Client: My minibinder covers a strand and a neighbouring patch of helices and loops on its target, the Activator of Hsp90 ATPase homologue 1/2-like C-terminal domain-containing protein.

Target sequence: MIAGTEQAMELTEFGTLEREIRIDAAPEVVFDVISRPEHIREWWSDDASLDAGARPGAIGQLVWADRDEPVPFVVVESDPPRTFSFRWTSPDGETPAAGNSLLVTIDLEPSPPGTVLRLTETGFREMGWEAAVLEEAFHDHERGWDFFLPRLGAHAAKVARS

Starting binder: RRRLPVDESKDGNFTPAERRRVRARLQRLISEALGQPVRVAAMRAQAHPEEGTITALLVVEDADGDQSVYSARIPA

Structure prediction before any mutation:
């Protein structure tokens, strides 16, 4: 947003979604919560699976009861306890890759006794969407992460107390 | 180089001359805001007379030819 004495322009770009939350859990606990299916099904999807070992190239599935088909994701980077990234939201029947999917990157920074989680989602420009479709998709994902990130944090804190 | 489509059929009630002026104005303002010359490659704009503003959904192309989608609001 740019403002000035001349009724300046308000300007917003729909290219990179960014969020930051603080979590009352150590980075190692938060990393497990974001990357393991038994945790993902607690804060995000109704069910989840991931190939043995969350490693680059691993293929996982997210399952929602109100969807006919699982949503695939592909792990891009896994550097515990610091970084986990994956691609998802490919068109039906396609495996997520650059150019057909969004990239979610989660970086964890120690903030003793807890963690600062920083999420980015990119790739909106590369999806081939008409601009209004892109704008709505961006806002839909903003609403989604605003709903699920607090749940991630709450679950991680619960796991840390166990 | 990725070209981003915009459905300009939903433009507001701008004459062609008004549309050209709005596009040129947004191109200048966005270039200033981003600190580099840009081109407004596509625009869908709407006037809001009661508020005295114009809003626009834009495809903006930078000097490297990369395109991004913006929304903007400016005084009429």
């Amino acid at each position: 947003m740019i403002a000035g004495t001349e009724q300046a322009m308000e300007l917003t770009e729909f290219g990179t979604l960014e969020r930051e939350i603080r979590i009352d859990a150590a980075p190692e606990v938060v990393f497990d919560v974001i990357s393991r299916p038994e945790h993902i099904r607690e804060w995000w999807s109704d069910d989840a699976s991931l190939d043995a070992g969350a490693r680059p190239g691993a293929i996982g599935q997210l399952v929602w009861a109100d969807r006919d088909e699982p949503v695939p994701f592909v792990v891009v980077e896994s550097d515990p306890p610091r970084t986990f990234s994956f691609r998802w939201t490919s068109p039906d029947g396609e495996t997520p890759a650059a150019g057909n999917s969004l990239l979610v990157t989660i970086d964890l920074e120690p903030s003793p006794p807890g963690t600062v989680l920083r999420l980015t989602e990119t790739g909106f420009r590369e999806m081939g969407w008409e601009a209004a479709v892109l704008e709505e998709a961006f806002h839909d994902h903003e609403r989604g992460w605003d709903f699920f990130l607090p749940r991630l944090g709450a679950h991680a804190a619960k796991v840390a107390r166990s | 180089r990725r070209r981003l489509p915009v459905d300009e059929s939903k433009d507001g009630n701008f004459t062609p001359a008004e549309r050209r002026r709005v596009r040129a104005r947004l191109q200048r303002l966005i270039s200033e805001a981003l600190g580099q010359p840009v081109r407004v490659a596509a625009m869908r704009a709407q006037a809001h007379p009661e508020e005295g503003t114009i809003t626009a959904l834009l495809v903006v192309e930078d000097a490297d030819g990369d395109q991004s989608v913006y929304s903007a609001r400016i005084p009429a």

Consultant: Every structure and binding verdict here is computed rather than measured. The binder's third strand pairs with the target's E10 to F14, while its opening loop lies along the target's R125 to A131. Mutations always refer to the binder, and their contact partners to the target.

Client: Round 1 is T15->D/V69->L. Loop residue T15 has no lasting contact, while V69, in the third strand, pairs with F14's backbone and rests against A131 and L134. What is the predicted effect on binding?

Consultant: Decline, and a large one. L69 keeps those contacts and also leans on F14, while D15 stays clear of the target. Leucine may suit a strand less well than branched valine, but the contacts don't explain the loss.

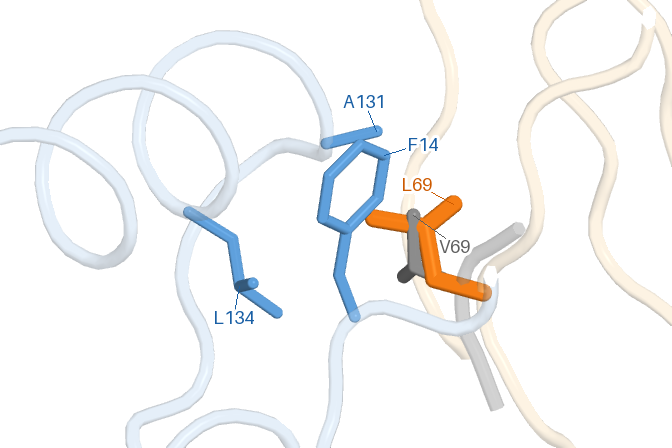
V69->L beside target F14, A131 and L134, with the old side chain gray, the new one orange and target residues blue. Each close-up shows one of several predicted models, with close polar atoms joined by dashes; the text counts only contacts that most of the models share.

Client: Round 2 is L57->A/S68->H. L57, in the second strand, lies against A131, A132 and E135; third-strand S68 hydrogen-bonds to E13 and R125. Which way, if any, does predicted binding move?

Consultant: Sharply downward, with no reliable placement for the binder. Alanine probably leaves a gap against the target's helix, though the histidine could contribute.

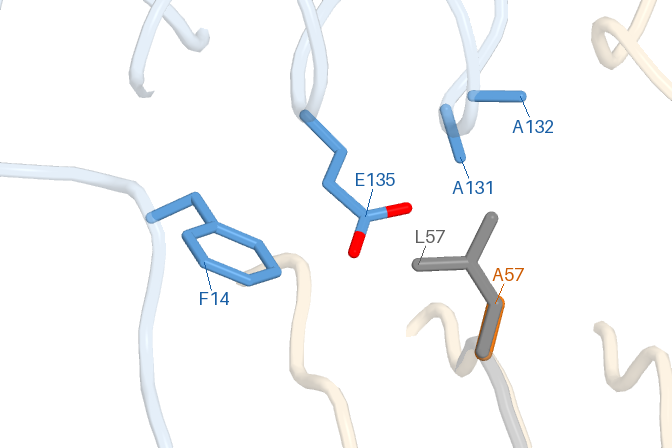
L57->A overlaid on the earlier pose, near target F14, A131, A132 and E135.

Client: Round 3 is D7->E/L57->G. Loop residue D7 has a backbone hydrogen bond with E130, and L57 meets that same helix. Does predicted binding rise?

Consultant: No, it falls steeply, and the binding mode becomes uncertain. Glycine removes the hydrophobic side chain and may loosen the strand, making it a likelier culprit than the conservative change at 7.

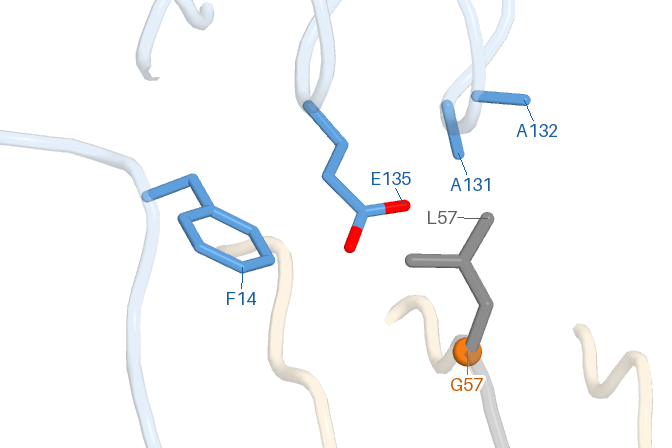
L57->G overlaid on the earlier pose, near target F14, A131, A132 and E135.

Client: Round 4 is L4->W/A33->M. L4 rests on R125, and A33, in the first helix, grazes M9 and L11. Is this expected to out-bind the working design?

Consultant: No, it falls far short. W4 adds L134 and M33 settles against M9 and L11, but P5 leaves W129, and hydrogen bonds from D7 to E130 and S68 to E13 disappear. The extra bulk may displace neighbouring contacts.

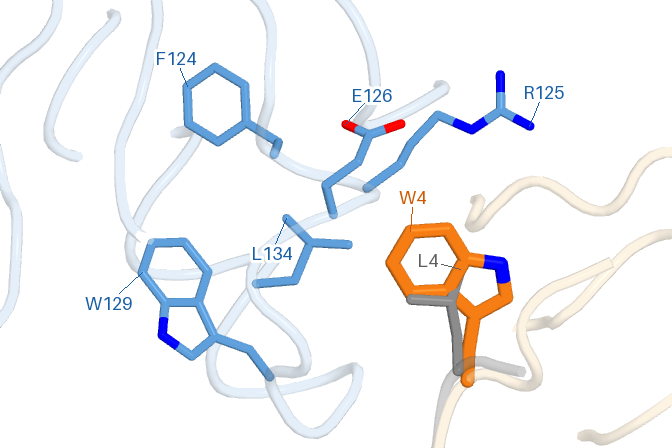
L4->W among target R125, W129 and L134.

Client: Round 5 is V69->L/S71->R. V69 touches F14, A131 and L134; S71, on the same strand, pairs with T12's backbone and touches F14. How does its predicted binding rank against the working design?

Consultant: Far below. R71 forms a salt bridge with E135 but leaves F14, and L69 loses A131. Binder D7, L57 and S68 also shed contacts. Larger side chains seem to fit poorly here, and both variants with L69 fare badly.

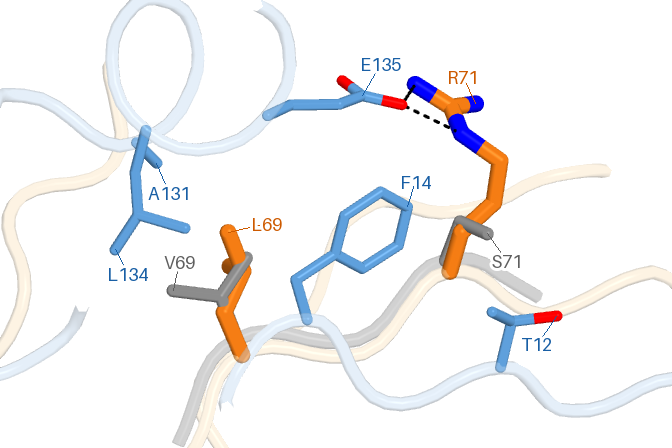
V69->L/S71->R with target T12, F14, A131, L134 and E135.

Client: Round 6 is L4->E/P5->R. L4 lies on R125; P5 touches W129 and E130 and shares a backbone hydrogen bond with A131. A verdict on the predicted effect?

Consultant: Improvement, so this becomes the working design. R5 keeps the A131 bond and adds one to W129's backbone. E4 only brushes E130, and S68 loses its hydrogen bonds. Unlike proline, arginine can donate hydrogen bonds, and its charge may suit this acidic area, though neither mutation is tested alone.

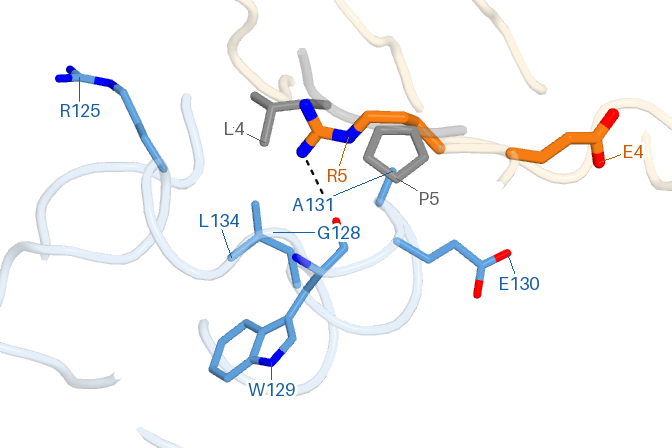
L4->E/P5->R near target R125, W129, E130 and A131.

Client: Round 7 is S68->K/A72->V. In the third strand, S68 now simply touches E13, and A72 touches M9. In what direction does predicted binding go?

Consultant: It stays about level, so neither is kept. V72 adds L11 and K68 reaches R125, but that brings like charges together. R5 loses its W129 bond and I30 leaves M9, so gains and losses may cancel.

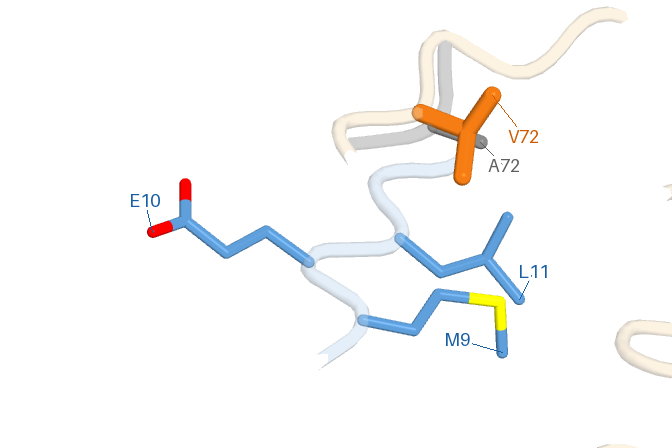
A72->V beside target M9, E10 and L11.

Client: Round 8 is V69->A/P75->L. V69 nestles against F14, A131 and L134, while P75, late in that strand, touches Q7. Does modelled binding go up?

Consultant: No, it drops heavily, leaving no dependable pose. With both larger and smaller residues faring poorly at 69, valine may be the best fit, although losing the proline could also matter.

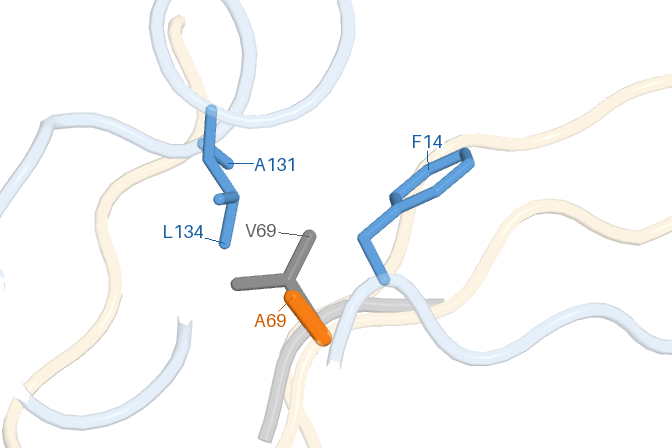
V69->A overlaid on the earlier pose, with target F14, A131 and L134.

Client: Round 9 is V6->N/P75->V. Loop residue V6 skims E130 and A131, and P75 meets Q7. Is it predicted to beat the working design?

Consultant: No, it trails by a wide margin. N6 makes no lasting contact, V75 only grazes A8, and R5 loses its bonds to W129 and A131. A polar residue at 6 may unseat the loop, though P75 is again a suspect.

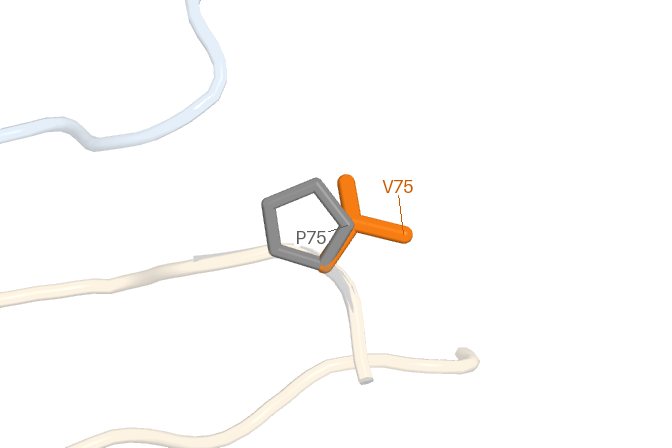
P75->V, with the earlier binder overlaid on the new pose.

Client: Round 10 is I30->R/L57->F. I30, in the first helix, covers M9 and L11; L57 contacts A131, A132 and E135. Where does its predicted binding rank?

Consultant: Far below the working design, without a trustworthy pose. Arginine puts charge on a greasy patch, and phenylalanine may be the wrong shape for leucine's place. Either could be responsible.

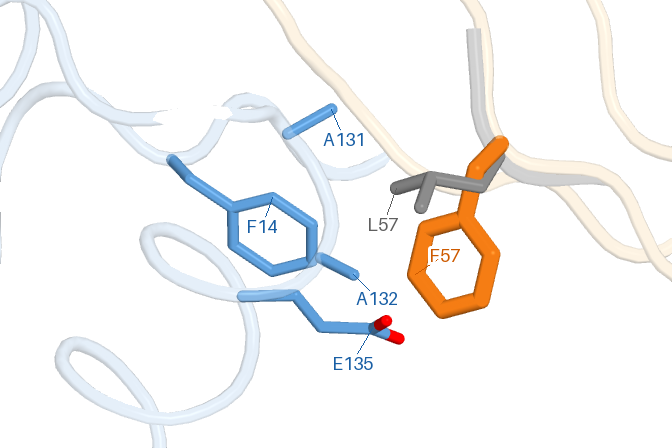
L57->F overlaid on the earlier pose, near target F14, A131, A132 and E135.

Client: Round 11 is L57->R/R73->Y. L57 sits against the target's helix, and third-strand R73 holds E10 through backbone pairing and a salt bridge. The predicted effect?

Consultant: Decline, a severe one, with no convincing arrangement of the pair. Tyrosine cannot make the salt bridge, and arginine probably suits the alanines facing 57 poorly, even with E135 nearby.

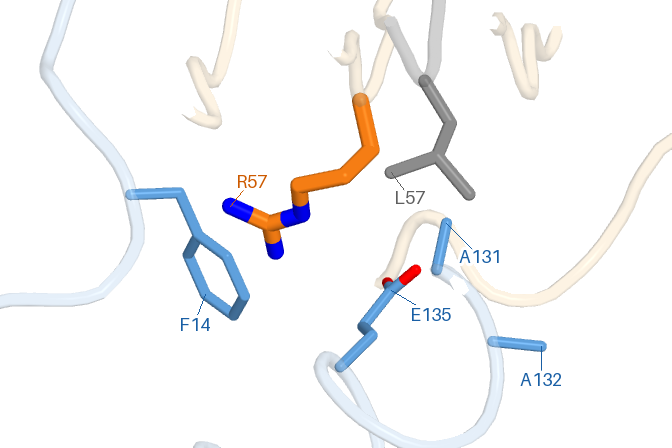
L57->R near target F14, A131, A132 and E135.

Client: Round 12 is R5->V/R73->K. R5 bonds to the backbones of W129 and A131, and R73 grips E10. Which way does predicted binding shift?

Consultant: Downward. V5 loses both bonds and just brushes E130 and A131. K73 keeps the backbone pairing but forms no salt bridge, suggesting that arginine's reach or shape matters beyond its charge. Both losses may count.

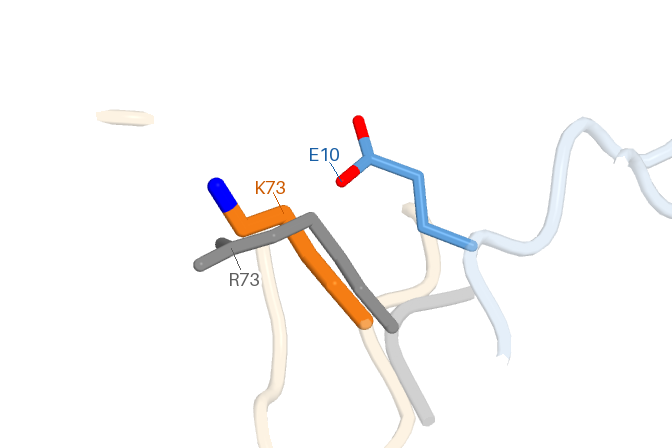
R73->K beside target E10.

Client: Round 13 is R5->I/S68->Y. R5 has those bonds to W129 and A131, and S68 touches E13. Is binding expected to rise?

Consultant: No, it stays roughly flat, and the working design stands. I5 merely rests on A131, but Y68 adds R125, and binder R3 now touches R125 and bonds to its backbone. These gains may offset the lost bonds.

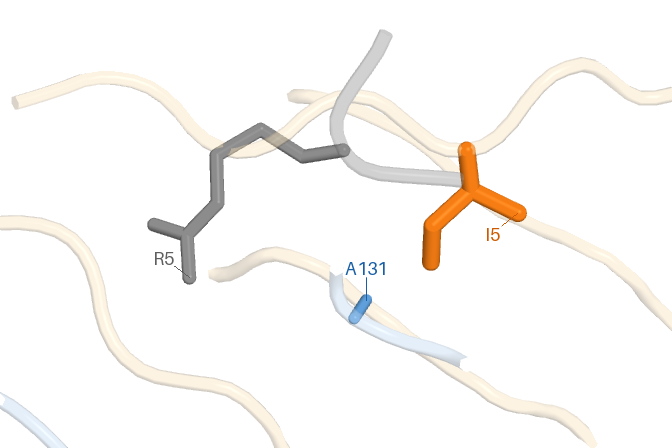
R5->I near target A131, with the earlier binder overlaid on the new pose.

Client: Round 14 is L57->N/A72->R. L57 contacts A131, A132 and E135, and A72 faces M9. Can this outdo the working design in predicted binding?

Consultant: No, it falls well short, and its placement is unreliable. Both mutations put polar groups at hydrophobic contacts. Every replacement for L57 fares this way, which points to a need for leucine's size and greasiness, though each comes with another mutation.

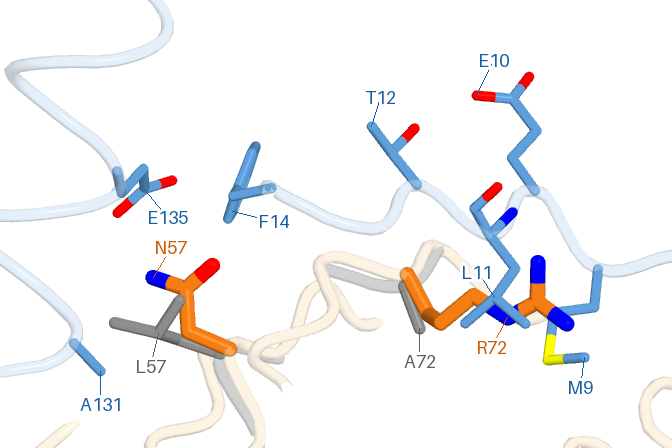
L57->N/A72->R overlaid on the earlier pose, with target M9, L11, F14, A131 and E135.

Client: Round 15 is A33->G/S68->Q. A33 lightly contacts M9 and L11, and S68 lies against E13. How is its binding predicted to rank?

Consultant: Far below the working design, with no settled pose. Since lysine and tyrosine appear tolerable at 68, I suspect glycine weakening the binder's helix, but that is an inference.

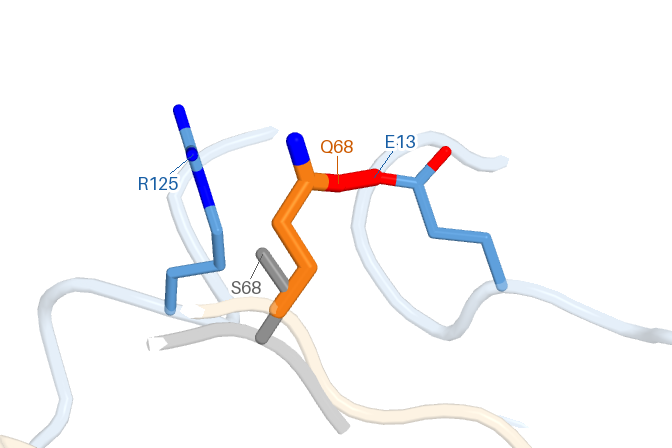
S68->Q beside target E13 and R125.

Client: Round 16 is E4->L/E32->R. E4 just reaches E130, while E32, in the first helix, has no regular partner. A verdict on the predicted change?

Consultant: Improvement, making this the working design. The restored L4 lies on R125. Binder R2 gains G128, V6 settles on A131 and Q67 gains a backbone hydrogen bond with R125, although R5 loses its W129 bond. R32 makes no lasting contact. Leucine may seat the loop better, and removing acidic residues may help against this acidic surface.

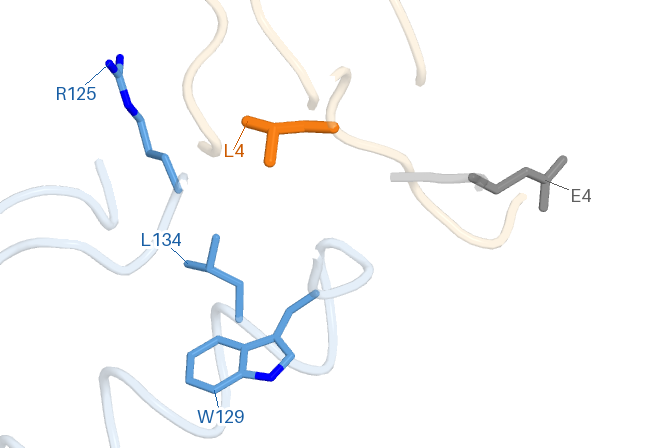
E4->L near target R125, W129 and L134, with the earlier binder overlaid on the new pose.

Client: Round 17 is R2->A/L34->V. R2 bonds to the backbones of E126 and M127 and touches G128; L34, in the first helix, grazes L11. Where does predicted binding move?

Consultant: Nowhere much, so neither is adopted. Both positions lose touch with the target, binder L29 and I30 leave M9, and Q67 loses its R125 bond. In exchange, binder R25 forms a salt bridge with E6, L29 meets Q7 and R5 meets E130, which may compensate.

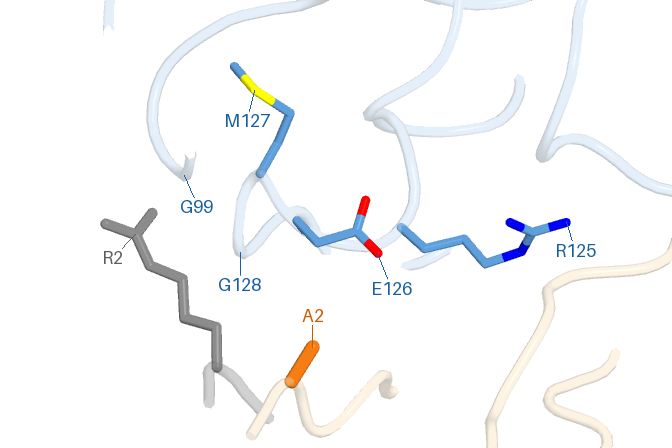
R2->A near target R125, E126, M127 and G128.

Client: Round 18 is R5->G/R73->Q. R5 shares a backbone bond with A131, and R73 has its backbone pairing and salt bridge with E10. Does predicted binding rise?

Consultant: No, it falls. Both backbone bonds survive and P75 gains A8, but Q73 loses the side-chain hold on E10, and Q67 loses its R125 bond. The missing salt bridge is a plausible cause, though glycine may also loosen the loop.

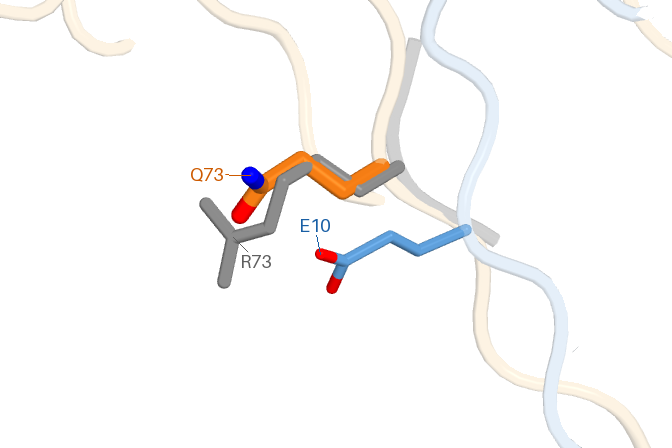
R73->Q beside target E10.

Client: Which design comes out best overall?

Consultant: The one from round 16, which differs from the start by P5->R/E32->R. It is predicted to bind far better, with a confidently modelled interface.

Final binder: RRRLRVDESKDGNFTPAERRRVRARLQRLISRALGQPVRVAAMRAQAHPEEGTITALLVVEDADGDQSVYSARIPA

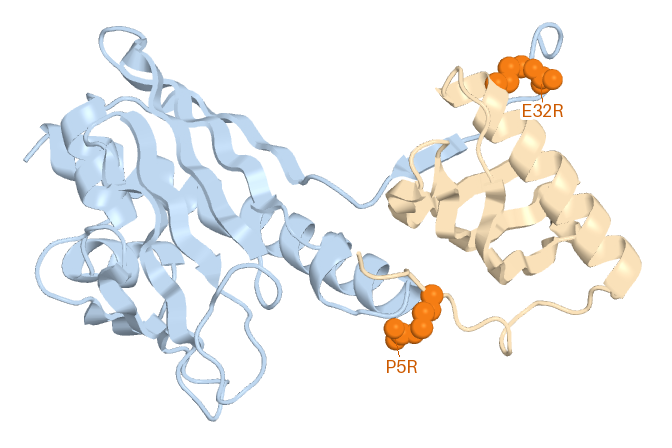
The final complex, with the target pale blue, the binder pale orange and side chains that differ from the start as orange spheres.

Client: So what does this target want from a binder?

Consultant: The predictions favor a strand pairing through binder positions 69, 71 and 73 with target F14, T12 and E10. They favor valine at 69, a small residue at 71 and arginine at 73 for the salt bridge. Leucine at 57 covers the helix around target A131, while binder L29, I30, A72 and I74 give a hydrophobic cover to the target's M9 and L11 patch.

In the opening loop, they favor leucine at 4 against target R125, valine at 6 and a backbone bond from 5 to target A131. Arginines at 5 and 32 accompany the gains, though neither is isolated. Positions 2, 34 and 68 look more forgiving.

Since the mutations come in pairs, blame is tentative, but the predictions argue against replacing L57, V69, R73 or P75, putting polar groups on the hydrophobic patches, and making A33 bulkier or more flexible. An added contact seems to help little when it disturbs its neighbours.